A lone tryptophan marks this site on the nucleotidyltransferase domain-containing protein from Ammonifex. It sits on a helix that also offers leucines, glutamates and a phenylalanine, beside strands bearing aspartates.

Target sequence: MRVAWKEDKRRKRLLLKELKRIISFCPRLKFKKLYVFGSLVRDEVTAGSDLDLLAVQETELPWLERLEVFFREVQPRVAIDILIYTPEELAELASSRDFVRRILEEGRLVYEEKPEGRS

Starting minibinder, 63 residues: NEERKIRIAAAVLYLFNKSGSYKQFRQVLKNLGKKYAKKVYKVLKEEGLADEKMDEVFKKFLQ

The two are predicted to dock like this:
Amino acid sequence: MRVAWKEDKRRKRLLLKELKRIISFCPRLKFKKLYVFGSLVRDEVTAGSDLDLLAVQETELPWLERLEVFFREVQPRVAIDILIYTPEELAELASSRDFVRRILEEGRLVYEEKPEGRS
Amino acid sequence: NEERKIRIAAAVLYLFNKSGSYKQFRQVLKNLGKKYAKKVYKVLKEEGLADEKMDEVFKKFLQ
């Protein structure tokens, strides 16, 4: 019990550290938004927990190449489960998929691109 | 073309294995389907990039 609790707390710290590091990549990756969801948001992290992410990116790349770029650039240090959608794809999926809608409702927005529009 | 798609998939699956991202690994295999997964696995083995953990994941998916 005490050992398992200590391992869960260590995992949570590792996931939070990696999340902070990944946020610093978002401008270079041209992510418009990044959400975290899953066990980290629910404060239910265990030793086996992944870092669950949903990113919004304007891109012409097929979905698999988006993942390749992300993993190649970031070189994650923890297990990641990331969804990378365009704004158009996300709008459709949020209306048609309960899973995606729940991520947007229950997830935490942790990065948002600042508008470049200035007068 | 098809050869490039297979090599991209092999590269990303190798990176998933290195980070321990096995939920993502299985999701990509499902999207590729067994035909393409077999081709990707062959490339990984030929390049010497398939380790015991990767073999376990592929074996379970392809059975």

The binder meets the site with its first two helices and the loop between them. All structures here are computed, and so is every verdict on whether a mutation helps, harms or leaves binding alone.

What happens with F16L+S21L, when the binder's F16, in helix 1, rests against target L67 and F71, and its loop residue S21 touches F71 and hydrogen-bonds to the I80 backbone? The variant is a far poorer predicted binder. It cannot be placed reliably on the target. Leucine lacks serine's hydroxyl, which may matter, but the two mutations cannot be judged separately.

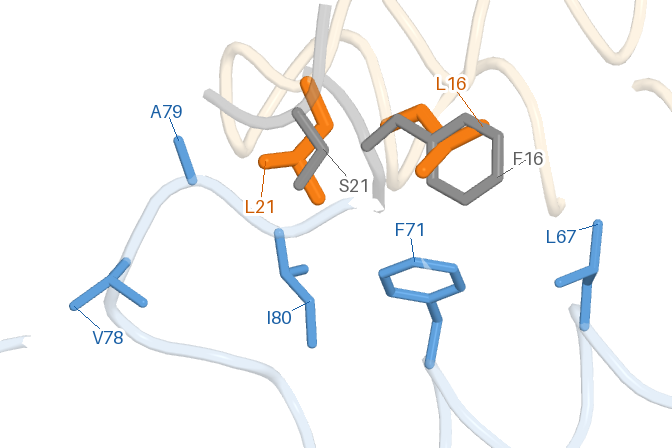
F16L+S21L near target L67, F71 and I80, with old side chains gray, new ones orange and target residues blue. Throughout, dashed lines are the polar contacts of just the one model drawn; the text goes by what most predictions agree on, which may be fewer bonds.

Can L15I preserve the fit of helix 1, where L15 lies against target F71 and R72? It is predicted to bind much more weakly. Isoleucine reaches both partners, but binder F16 loses target L67 and binder S21 loses F71. Branching nearer the backbone may shift how the helix sits.

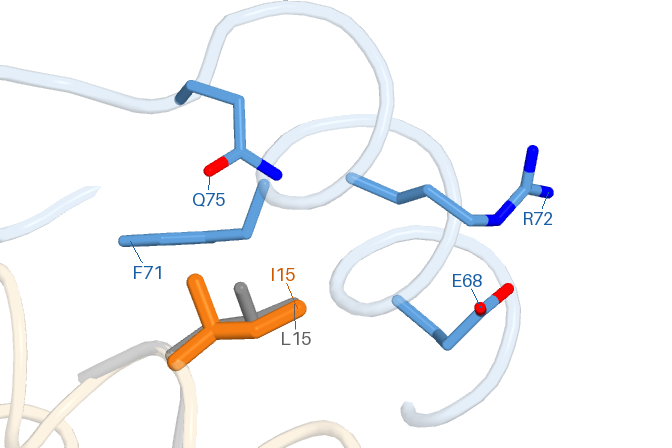
L15I beside target F71 and R72.

Does L32H matter, given that this helix 2 leucine only grazes target L64? It is predicted to diminish binding sharply, and no dependable complex emerges. So faint a contact hardly explains this; perhaps the leucine supports the binder's own fold.

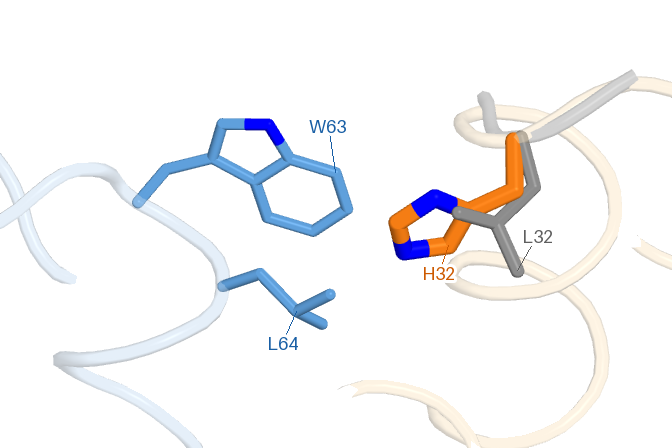
L32H, overlaid on the earlier design's pose, near target W63 and L64.

What about L15R, which puts a positive charge where leucine meets target F71 and R72? This is expected to be a far weaker binder. Its placement is uncertain, but arginine plausibly suits the aromatic ring less well here and repels R72.

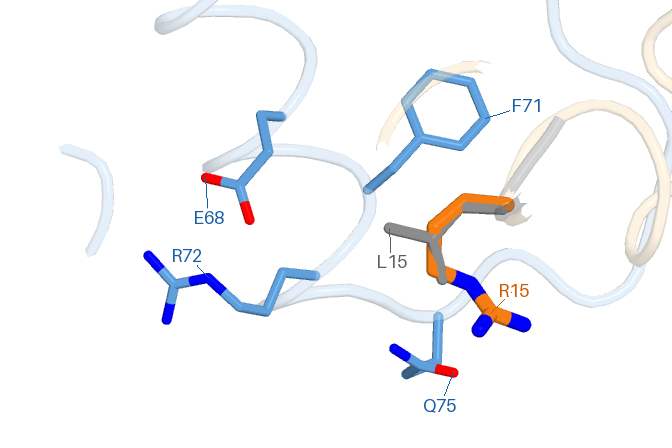
L15R, overlaid on the earlier design's pose, near target F71 and R72.

How does S21M+N31Q fare, replacing both the loop serine that engages target F71 and I80 and the helix 2 asparagine against W63? Predicted binding falls steeply. There is no trustworthy arrangement to inspect, though methionine cannot supply serine's side-chain hydrogen bond, and the longer glutamine may also contribute.

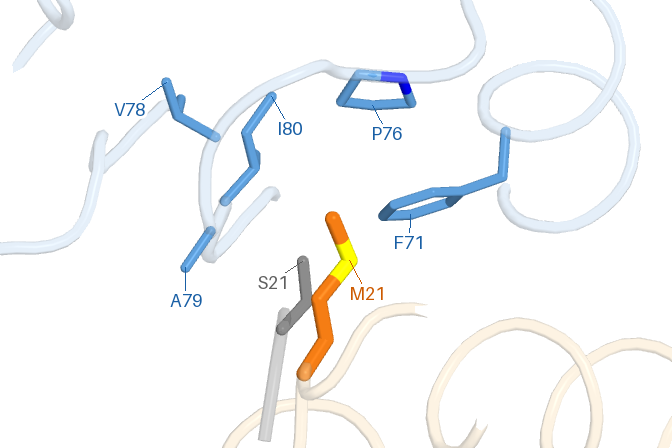
S21M near target F71, A79 and I80.

Can A50L make a difference from a binder loop that has no lasting contact with the target? It is predicted to boost binding, and this variant becomes the working design. Leucine makes no lasting contact either, so the interface does not explain the gain.

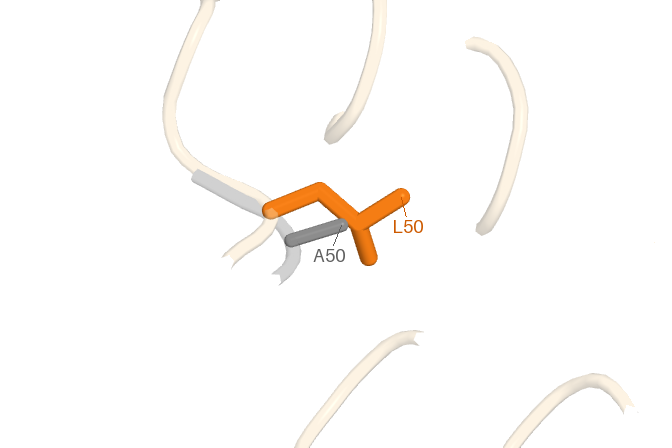
A50L, with no target residue close enough to draw.

What follows from A9S+K23Q, where A9 in helix 1 brushes target L64 and K23 in helix 2 now forms a salt bridge with D81? The pair gives a much poorer predicted binder than the working design, with no reliable docking. Removing a positive charge beside the target's aspartates is a plausible cost, as is serine's lower tendency to form helices.

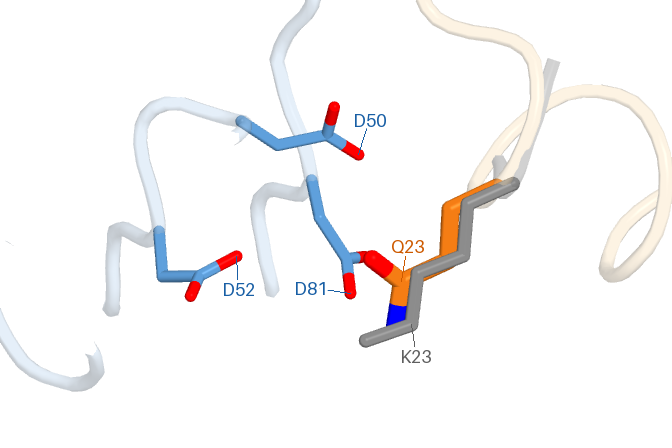
K23Q, overlaid on the earlier design's pose, near target D50, D52 and D81.

How does helix 1 take I8R+L15F, with I8 lying against target L64, E65 and E68, and L15 against F71 and R72? The variant is predicted to bind far more weakly. R8 forms salt bridges with both glutamates but leaves L64, while F15 keeps leucine's partners. Elsewhere, binder R4 loses its bridge to E65, F16 loses L67 and S21 loses F71. The larger side chains may displace the helix, costing more than the new charge pairs return.

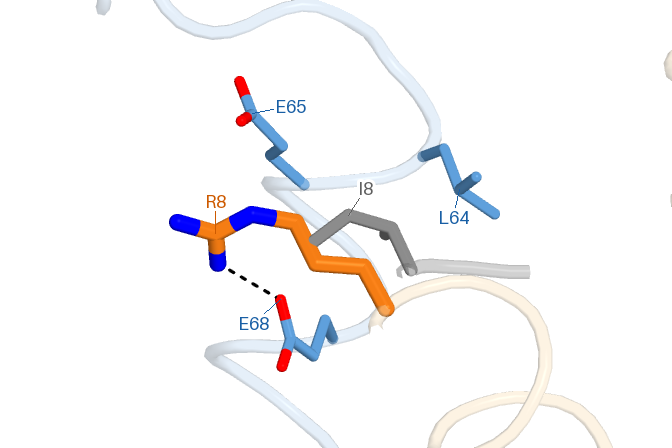
I8R among target L64, E65 and E68.

What of G20E+V28F, changing a loop glycine that skims target A79 and a helix 2 valine set against W63 and L64? Expect a much weaker binder. Both positions keep their partners, yet binder V12 and F16 lose target L67, and S21 loses F71. The ring might prop the surfaces apart, or the loop might need glycine's flexibility.

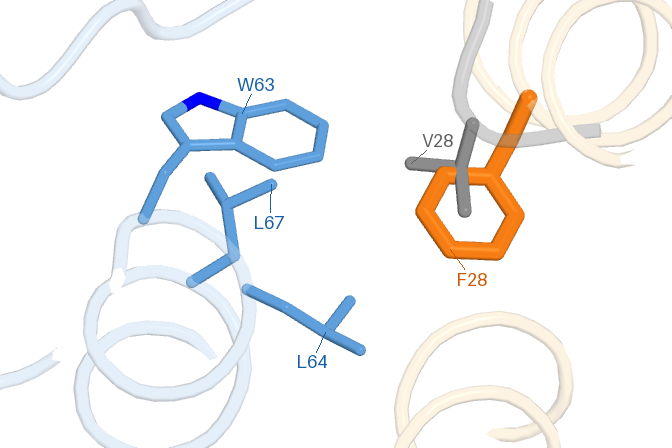
V28F beside target W63, L64 and L67.

Where does I8T+Q27R lead, given that I8 contacts target L64, E65 and E68, while Q27 in helix 2 scarcely reaches D81? It is a better predicted binder, and both mutations join A50L in the working design. T8 retains L64 and E65. R27 forms a salt bridge with D81 and leans on L83, while binder K23 gains a bridge to target D52. Matching the acidic strands with positive charge probably helps, although neither mutation is tested alone.

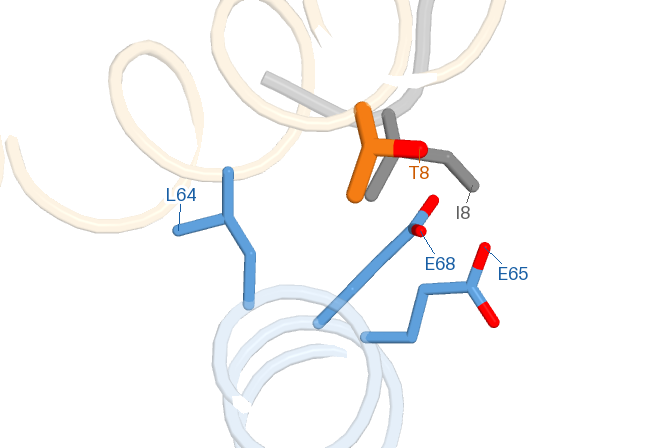
I8T among target L64, E65 and E68.

And S21M+N31V, exchanging the serine at target F71 and I80 while putting valine where asparagine meets W63? Binding is predicted to diminish greatly, and the complex cannot be modelled with confidence. The recurrence of S21M casts suspicion on it, without clearing valine.

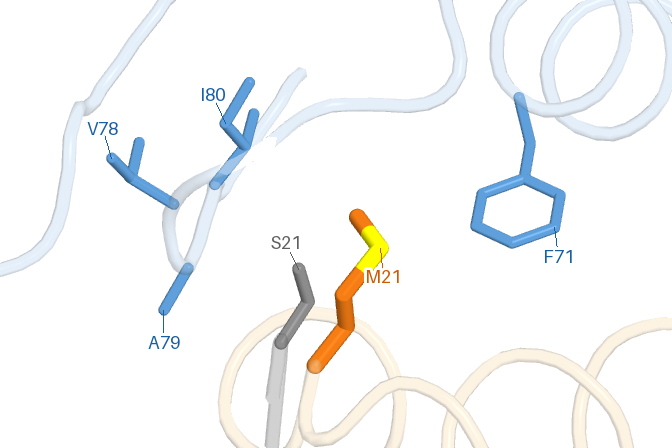
S21M near target F71, V78 and I80.

What does V12I+R27Y do, when V12 in helix 1 nestles among target L64, L67 and E68, and R27 engages D81 and L83? The result is a far poorer predicted binder. I12 trades L64 for F71, and Y27 contacts W63 instead of the strand. Binder K23 loses its bridge to D52, and F16 loses L67. Lost charge pairing and crowding at position 12 are both reasonable suspects.

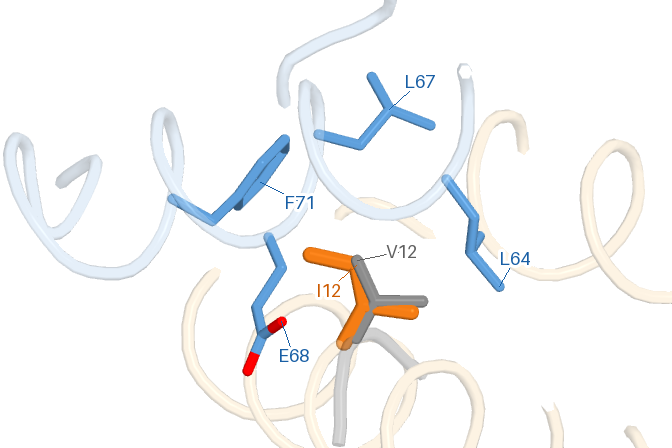
V12I among target L64, L67, E68 and F71.

How about A11R+F16A in helix 1, where A11 lightly touches target E68 and R72, and F16 covers L67 and F71? This variant is predicted to bind more tightly and becomes the working design. R11 makes a salt bridge with E68, and A16 still touches F71. Binder S21 adds packing against I80, and Q24 gains F71 while giving up its packing on I82. Removing the ring may let neighbors settle closer, though the new bridge could account for the gain.

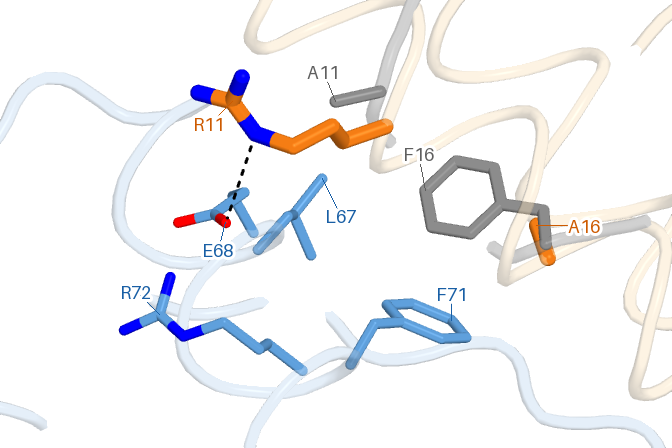
A11R+F16A beside target L67, E68, F71 and R72.

What comes of S21M+Q24R, when S21 contacts target F71 and I80, Q24 in helix 2 contacts F71 and D81, and they hydrogen-bond to the backbone at I80 and I82, respectively? A much weaker binder is expected. M21 keeps the packing but loses the hydrogen bond. R24 keeps its bond, bridges to D81 and swaps F71 for L67. Binder V12 gains L64, but L15 loses R72 and S19 loses its backbone hydrogen bond with A79. The added bulk seems to disturb the fit around the binder's loop.

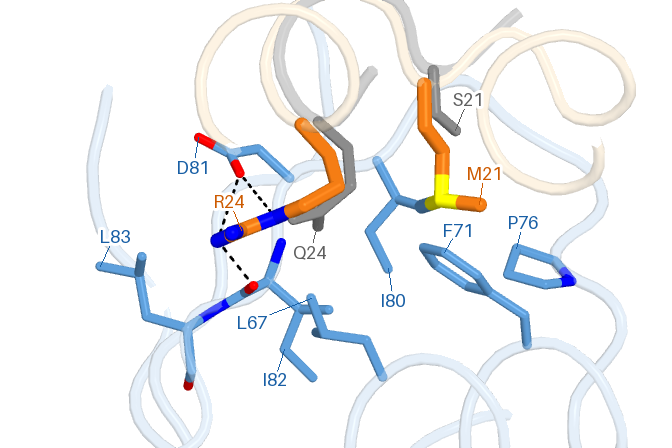
S21M+Q24R near target F71, I80, D81 and I82.

Do the ends of helix 1 respond to R4H+S19A, where R4 forms a salt bridge with target E65, and S19 rests on P76 and bonds backbone to backbone with A79? The variant is predicted to bind more weakly. H4 makes a hydrogen bond to E65 in place of the bridge, while A19 only skims its surroundings and loses the A79 bond. Either loosening could be responsible.

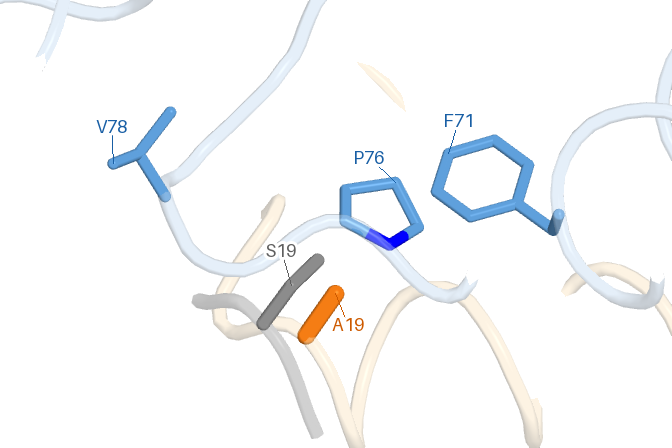
S19A near target F71, P76 and V78.

What is the effect of A9P+R27Y, with A9 just reaching target L64, and R27 now lying against W63 and L83 while pairing with D81? It yields a poorer predicted binder. P9 sits more firmly against L64, but Y27 keeps only W63, and binder Q24 loses D81. The missing charge again looks costly, and proline may strain helix 1.

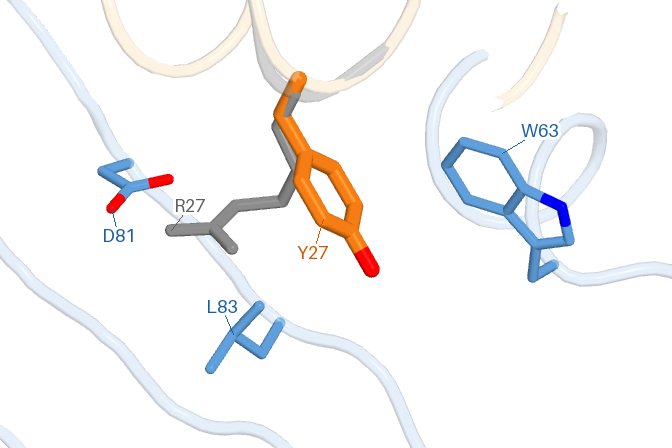
R27Y beside target W63, D81 and L83.

Does length matter in Q24N, which shortens the side chain that touches target F71 and D81 and hydrogen-bonds to the I82 backbone? Predicted binding is about the same, and the working design keeps Q24. Asparagine makes the same contacts, suggesting that either amide can serve.

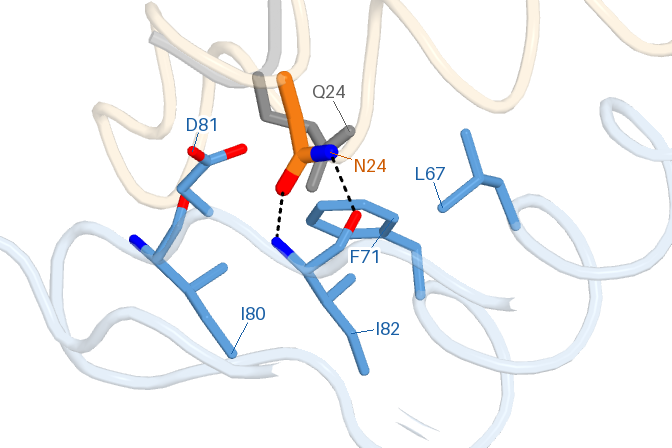
Q24N near target F71, D81 and I82.

The best design overall carries I8T+A11R+F16A+Q27R+A50L. Its interface is confidently modelled, and it is expected to be a far stronger binder than the starting design.

Final sequence: NEERKIRTAARVLYLANKSGSYKQFRRVLKNLGKKYAKKVYKVLKEEGLLDEKMDEVFKKFLQ

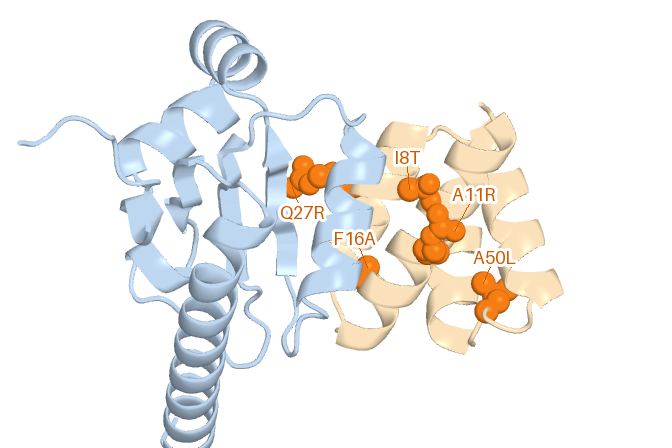
The final complex, with the target pale blue, the binder pale orange and side chains that differ from the start as orange spheres.

What, then, does this target want? Along its helix, the predictions favor modestly sized binder side chains: T8 against L64, V12 against L67, L15 and A16 against F71, and V28 and N31 against W63. Along the target backbone from A79 to I82, they favor hydrogen bonds from the binder's S19 backbone, S21 and an amide at position 24. Around these they favor positive charges, with binder R4, R11, K23 and R27 pairing with target E65, E68, D52 and D81, respectively. Away from the interface, leucine is preferred to alanine at binder position 50, for reasons unknown.

The predictions disfavor isoleucine or arginine at binder position 15 and histidine at 32. With less certainty, because those mutations come in pairs, they also discourage large hydrophobic residues at 21, extra bulk at 12 or 28, and removing the positive charges that face the target's acidic residues.